# Fitting a nanobody to a bacterial MarR family regulator

The nanobody covers a surface of helices and connecting loops on its target, a bacterial MarR family transcriptional regulator. Leucine, proline and aromatic side chains lie there beside polar and charged ones, and the binder meets them mainly with its CDR2 and CDR3 loops.

Target sequence: MSYSLEQRRVYLDMIDQVGQRWLHLFRGDPEMYSAAYWDLLTSLWRAGQPMRKTDALAAMHGIRSAHTAGKYVDAAISRGLILEEDNPRDARSKVLRLAPQTQERLDAFFEEAVGDLVDAARRVEAHQD

Starting binder: QVQLQESGGGLVQAGGSLRLSCAASEHTGKLIAAGWFRQAPGKEREFVAAIVVVVGDTYYADSVKGRFTISRDNAKRTQYLQMSSLKPEDTAVYYCAAVYSFFGFDLYGNYDYWGQGTQVTVSS

The predicted pose of the binder on its target:
């Protein structure tokens, strides 16, 4: 099956809409407009449990160094978006998790984003011949 | 592709004002954010100001807060930087920038399109 140019544009519009919801969610906190924070926070949300700090640093795909990734993590901790804890399974390492308020906000965000996906799918089907 | 063209740079005495403009060519996508950056000789390019059009917020570097104002006329596809109370330290080449894609965007550095720059010189 192939998809027309118009159907592919519907997909891109949905992607842009999801991005815009993220910007609205973090309105007033301009550091969160970085794709690095998208990678960090959605990876923690997807994990659903504390994540080793080294794995969270690696999740920020556009960041070339662990030092730079660490600065994004430190900023998220200082803003109360995520929490850093000793790893109960390995005292040599730390784990990260979403702060409860961040968890709730991302839960709501993804509920709306799934709605955007469903709407886009309906529009793609409407262009199908 | 978007082309950005700055204007309004020049020589001004300390304490003076300038207004920079940046006109954009047509683009089929929705503008997410517009920004101004500057680069002084021998220094790295630094963030000055941004307007996040999608949400209506403005942001400024600490060094320019209260002195500079970013604005945008969407109908003219033009963003502005009103610069007041200028200091010799504000001397730099000023670049406008724009982003139309959320993924890969970094308000403080990673924009899709950049202008060629306009020189601002503040004499003491």
């Amino acid at each position: 099956m192939s998809y027309s140019l118009e159907q592919r544009r519907v997909y891109l519009d949905m992607i842009d809409q999801v991005g815009q919801r993220w910007l609205h969610l973090f309105r007033g906190d301009p550091e969160m407009y970085s794709a690095a924070y998208w990678d960090l926070l959605t990876s923690l949300w997807r994990a659903g449990q504390p994540m080793r700090k080294t794995d969270a640093l690696a999740a920020m795909h556009g960041i070339r160094s662990a030092h730079t990734a660490g600065k994004y993590v430190d900023a998220a901790i200082s803003r109360g978006l995520i929490l850093e804890e000793d790893n109960p399974r390995d005292a040599r390492s730390k784990v990260l998790r979403l702060a409860p308020q961040t968890q709730e906000r991302l839960d709501a965000f993804f509920e709306e984003a799934v709605g955007d996906l469903v709407d886009a799918a309906r529009r793609v089907e409407a262009h199908q011949d | 592709q978007v082309q950005l063209q700055e204007s309004g740079g020049g020589l001004v005495q300390a304490g003076g004002s300038l207004r920079l403009s940046c006109a954009a060519s047509e683009h089929t996508g929705k503008l997410i954010a517009a920004g101004w950056f500057r680069q002084a000789p021998g220094k790295e390019r630094e963030f000055v100001a941004a307007i996040v059009v999608v949400v209506g917020d403005t942001y400024y570097a600490d060094s320019v807060k209260g002195r500079f104002t970013i604005s945008r006329d969407n109908a003219k596809r033009t963003q502005y930087l009103q610069m007041s109370s200028l200091k010799p330290e504000d001397t730099a080449v000023y670049y406008c920038a724009a982003v139309y894609s959320f993924f890969g965007f970094d308000l403080y550095g990673n924009y899709d399109y950049w202008g060629q720059g306009t020189q601002v010189t503040v004499s003491s």

All structures and binding effects here are computed, not measured. Residues are numbered sequentially along each chain, without an antibody numbering scheme. Each variant makes replacements in the working design, the best binder so far, and is compared with it.

## CDR2 and neighbouring CDR1

Problem: Binder V55, in CDR2, rests against target L23 and H24 and makes a backbone hydrogen bond to R27. True or false: V55I weakens predicted binding.

Solution: False; predicted binding strengthens, and V55I enters the working design. I55 keeps the hydrogen bond and the H24 contact, and lies against target R27 in place of L23. The extra carbon probably helps fill this site.

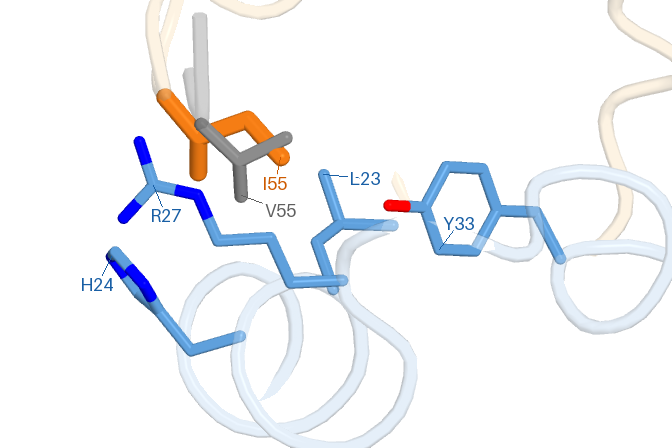
V55I beside target L23, H24, R27 and Y33, with the old side chain gray, the new one orange and target residues blue. Only one of the repeated predictions is pictured each time, with dashes for its possible hydrogen bonds; the text goes by what most predictions agree on, which may be fewer bonds.

Problem: Binder K30, in CDR1, hydrogen-bonds to target Q20. Does K30Y bring stronger predicted binding?

Solution: No, modelled binding weakens, and K30 stays. Y30 only grazes target D16 and Q20. A rigid ring seems unable to reproduce the bond made by the long, flexible lysine.

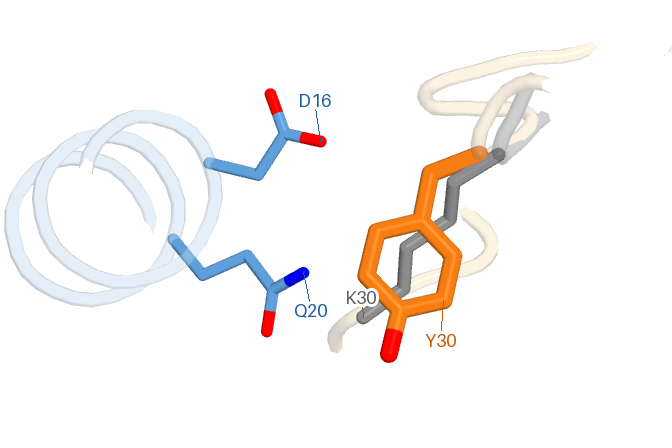
K30Y beside target D16 and Q20.

## Around the target's R27 to Y33 stretch

Problem: Binder V52, in CDR2, contacts target Y33, while binder L107, in CDR3, contacts target P30. Does a variant with V52I and L107I lose or gain predicted affinity?

Solution: It loses predicted affinity and is set aside. Each isoleucine keeps its predecessor's partner, so the contacts do not explain the loss.

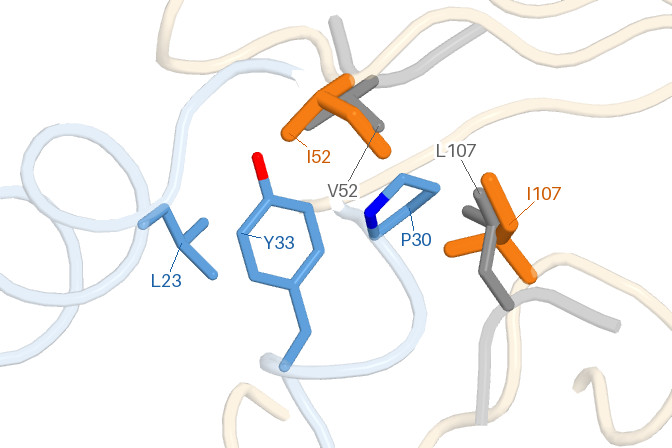
V52I and L107I with target L23, P30 and Y33.

Problem: Binder I32, in CDR1, brushes target L23, and binder Y108, in CDR3, leans on target P30. How does the variant with I32L and Y108E fare?

Solution: It fares far worse in the prediction, and neither replacement is kept. No reliable bound arrangement emerges. Glutamate may suit the nonpolar proline poorly, especially near acidic target E31, but the reshaped side chain at binder position 32 could also be responsible.

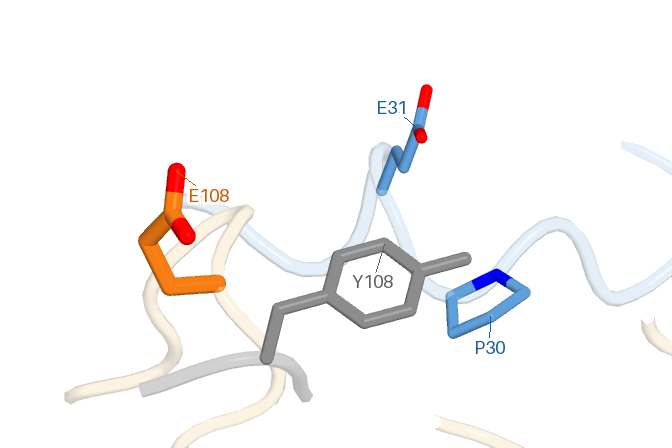
Y108E near target P30 and E31.

Problem: Binder D57, in CDR2, lies against target R27 and forms a salt bridge with it. True or false: D57G weakens predicted binding.

Solution: True; predicted binding becomes much weaker, so D57 stays. The variant cannot be placed on the target with confidence. Glycine both removes the side chain and loosens the backbone, so the missing salt bridge need not be the cause.

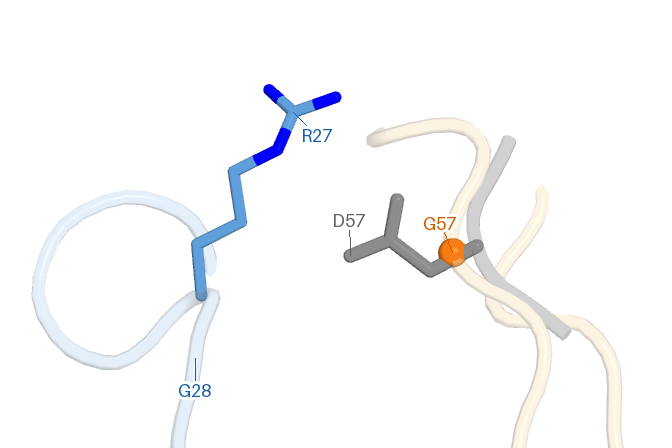
D57G beside target R27 and G28.

## The CDR3 aromatics and the loops alongside

Problem: Binder F102, in CDR3, sits against target G19 and L23. Does F102Q bring stronger predicted binding?

Solution: No, computed binding weakens sharply, and F102 is retained. The new contacts are uncertain. Target G19 has no side chain, leaving room on the helix that a nonpolar ring probably covers better than an amide.

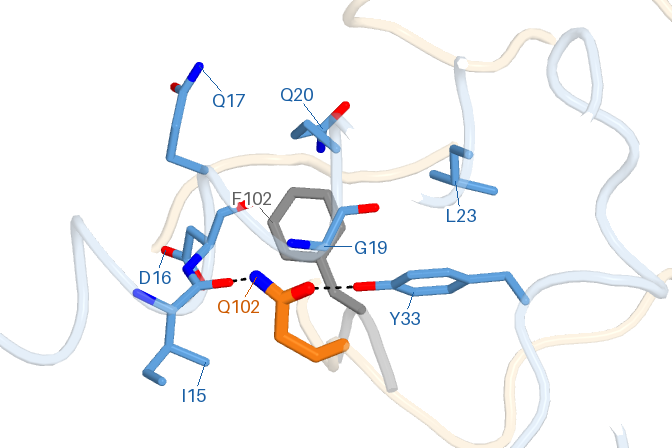
F102Q among target residues including I15, G19, Q20 and L23.

Problem: Binder D57 pairs with target R27, and binder F105, in CDR3, touches target L23 and Y33. Does combining D57E and F105V lower or raise predicted affinity?

Solution: It lowers predicted affinity, and the working design stands. The variant has no dependable pose. Glutamate keeps the charge but extends its reach, while valine offers less surface than phenylalanine; either could disturb the fit.

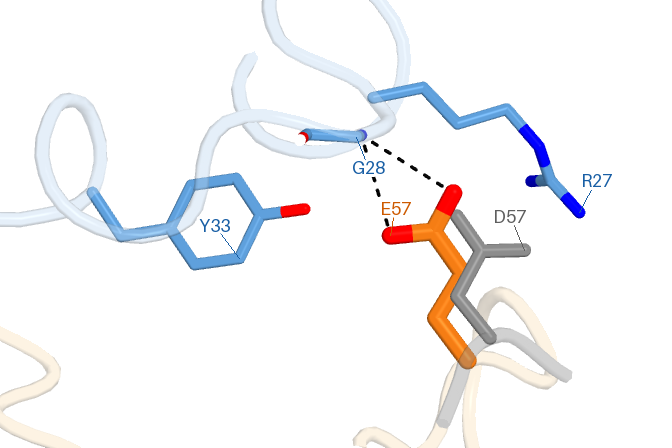
D57E with target R27, G28 and Y33.

Problem: Binder F102 covers target G19 and L23, and its neighbour F103 meets target W38. How does the variant with F102N and F103S fare?

Solution: It is predicted to fare far worse and is dropped. Its position on the target is unresolved. Exchanging two rings for small polar groups probably removes much hydrophobic packing, though the share of each replacement is unknown.

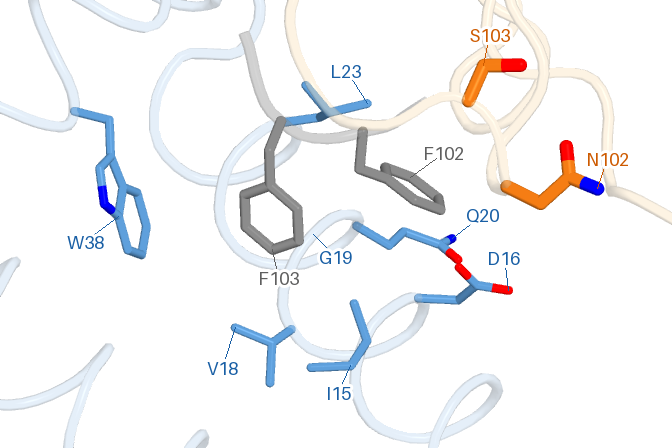
F102N and F103S overlaid on the working design's pose, near target I15, G19, L23 and W38.

Problem: Binder I55 contacts target H24 and R27, with a backbone hydrogen bond to the latter, while binder G104, in CDR3, skims target A35. True or false: I55Q with G104V weakens predicted binding.

Solution: True; expected binding is much weaker, and both are discarded. There is no trustworthy pose to inspect. Glutamine may be too polar for position 55, or valine may crowd CDR3 and restrict a backbone shape that glycine allows.

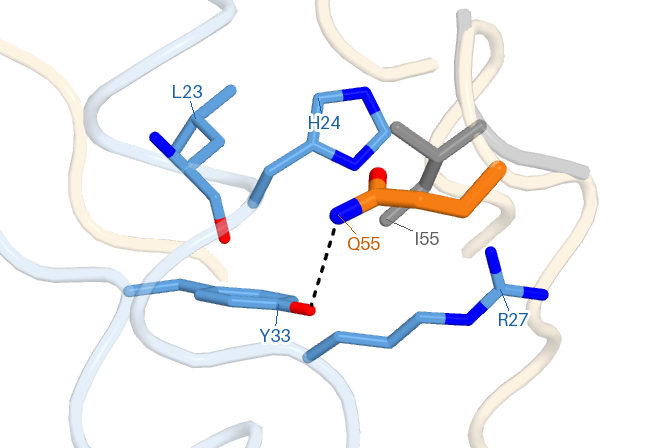
I55Q beside target L23, H24, R27 and Y33.

Problem: Binder D57 forms its salt bridge with target R27. Binder Y59, also in CDR2, hydrogen-bonds to the backbone of target G28 and rests on P30. Do D57N and Y59R together strengthen predicted binding?

Solution: No, modelled binding weakens greatly, and neither is adopted. The contacts cannot be assigned reliably. Both replacements make the loop more positive, which may be unfavourable near target R27.

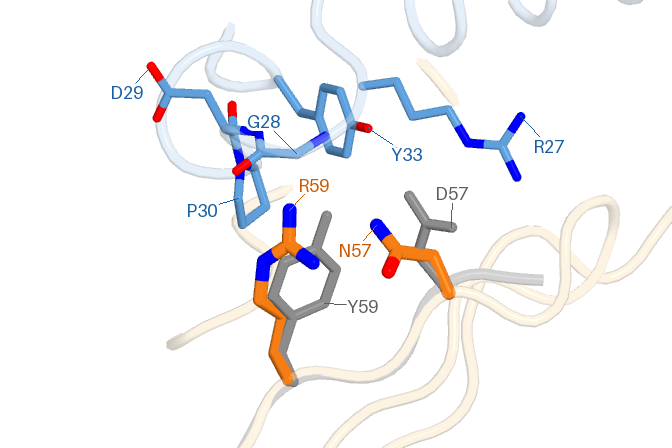
D57N and Y59R overlaid on the working design's pose, near target R27, G28, P30 and Y33.

## Facing target L23 and P30

Problem: Binder I32 makes only glancing contact with target L23. Does the I32N variant lose or gain predicted affinity?

Solution: It loses a great deal of predicted affinity and is not kept. No convincing pose is found, and so faint a contact hardly explains the loss. A nonpolar residue here may support the binder's own loops.

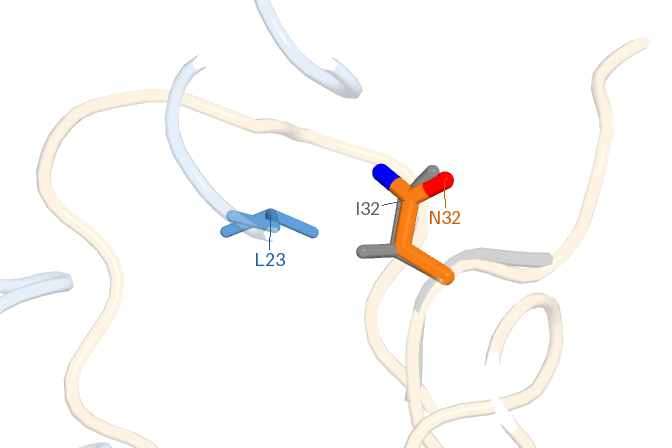
I32N overlaid on the working design's pose, beside target L23.

Problem: Binder I32 brushes target L23, while binder Y59 bonds to the target's G28 backbone and touches P30. How does the variant with I32V and Y59V fare?

Solution: It fares better in the prediction, and both replacements join the working design. V32 still grazes L23, and V59 keeps P30 without the G28 bond. Binder V54 and G56 gain backbone hydrogen bonds to target Q20 and R27 respectively, and binder I55 reaches L23, while binder D57 loses its salt bridge. CDR2 may be settling into a better fit, but neither replacement can be credited alone.

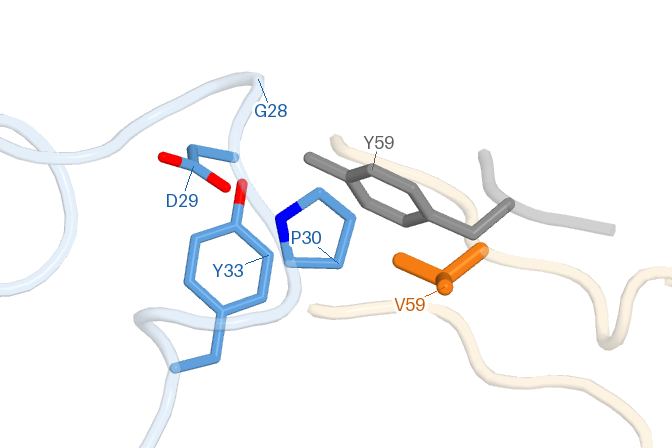
Y59V with target G28, D29, P30 and Y33.

## Along the target's I15 to H24 helix

Problem: Binder I55 now touches target L23, H24, R27 and Y33 and keeps its backbone bond to R27. Binder F103 contacts target I15 and W38. True or false: I55M with F103I weakens predicted binding.

Solution: False; predicted binding barely moves, so the working design is unchanged. The pose shifts, with M55 touching L23, H24 and R27, and I103 only I15. Binder positions 54 to 56 lose their backbone hydrogen bonds, and V54 leaves target Q20. Meanwhile, binder F102 gains target D16 and Q20, and binder D106 bonds to the backbone of target A35. These gains and losses may roughly cancel.

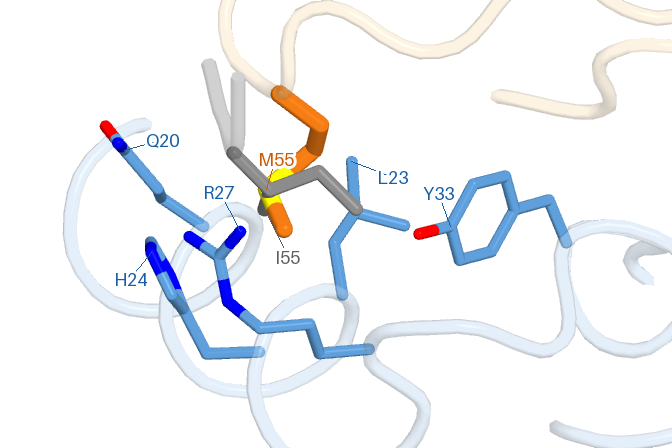
I55M among target Q20, L23, H24, R27 and Y33.

Problem: Binder F102 nestles among target G19, W22, L23 and W38. Does F102Y bring stronger predicted binding?

Solution: No, computed binding is far weaker, and F102 stays. Y102 keeps G19 and L23 but exchanges both tryptophans for target D16 and Q20. The added hydroxyl is probably costly to bury, steering the ring toward polar neighbours.

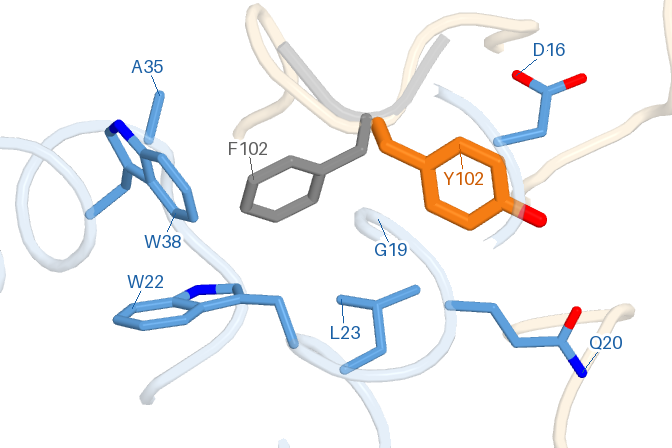
F102Y among target residues including D16, G19, Q20, W22, L23 and W38.

Problem: Binder I55 contacts target L23, H24, R27 and Y33, while binder N110, in CDR3, has no consistent target partner. Does a variant with I55L and N110G lose or gain predicted affinity?

Solution: It gains predicted affinity, and both replacements are kept. L55 retains L23, H24, Y33 and the backbone bond to R27, though it no longer packs against that arginine. G110 also lacks a steady partner. Binder F102 gains target S34 and A35, and binder D106 hydrogen-bonds to S34, while binder G56 loses its R27 bond and Y108 leaves target P30. Leucine's branching may fit better, or glycine may let CDR3 adjust; this variant cannot separate the two.

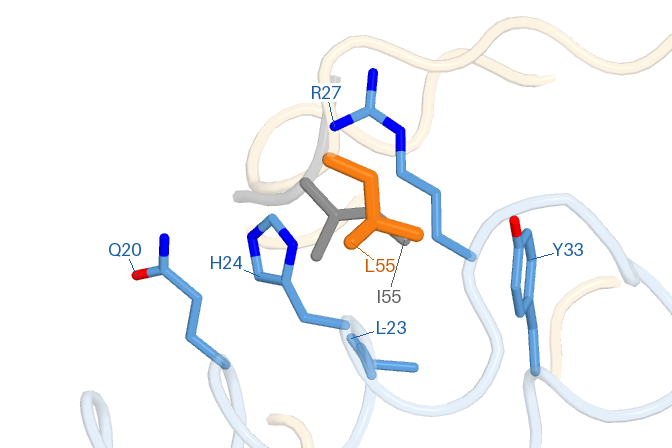
I55L among target Q20, L23, H24, R27 and Y33.

## The whole interface

The best design overall carries I32V, V55L, Y59V and N110G. It is predicted to bind far better than the starting binder, with moderate confidence in its modelled interface.

Final binder: QVQLQESGGGLVQAGGSLRLSCAASEHTGKLVAAGWFRQAPGKEREFVAAIVVVLGDTVYADSVKGRFTISRDNAKRTQYLQMSSLKPEDTAVYYCAAVYSFFGFDLYGGYDYWGQGTQVTVSS

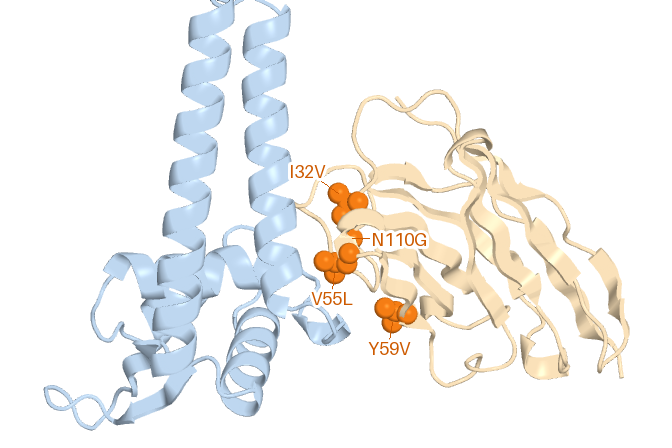
The final complex, with the target pale blue, the binder pale orange and side chains that differ from the start as orange spheres.

The predictions favor a largely hydrophobic CDR3 face. Binder F102 has the clearest support: it sits among target G19, W22, L23 and W38, and even tyrosine serves poorly there. Binder F103 covers target I15 and W38, F105 covers L23 and Y33, and L107 covers P30 and Y33. Those three positions change only in paired variants, so their needs are less certain, and isoleucine at 103 is tolerated in one pairing.

In CDR2, the predictions favor a nonpolar side chain larger than valine at 55, with its backbone bonded to target R27, and aspartate at 57, which ends up hydrogen-bonded to target Y33. Valine suffices at binder position 59 alongside V32. In CDR1, they favor lysine at 30 and isoleucine or valine at 32. They argue against polar side chains at 32 and 102, tyrosine at 30, glycine at 57 and, more tentatively, added positive charge near target R27.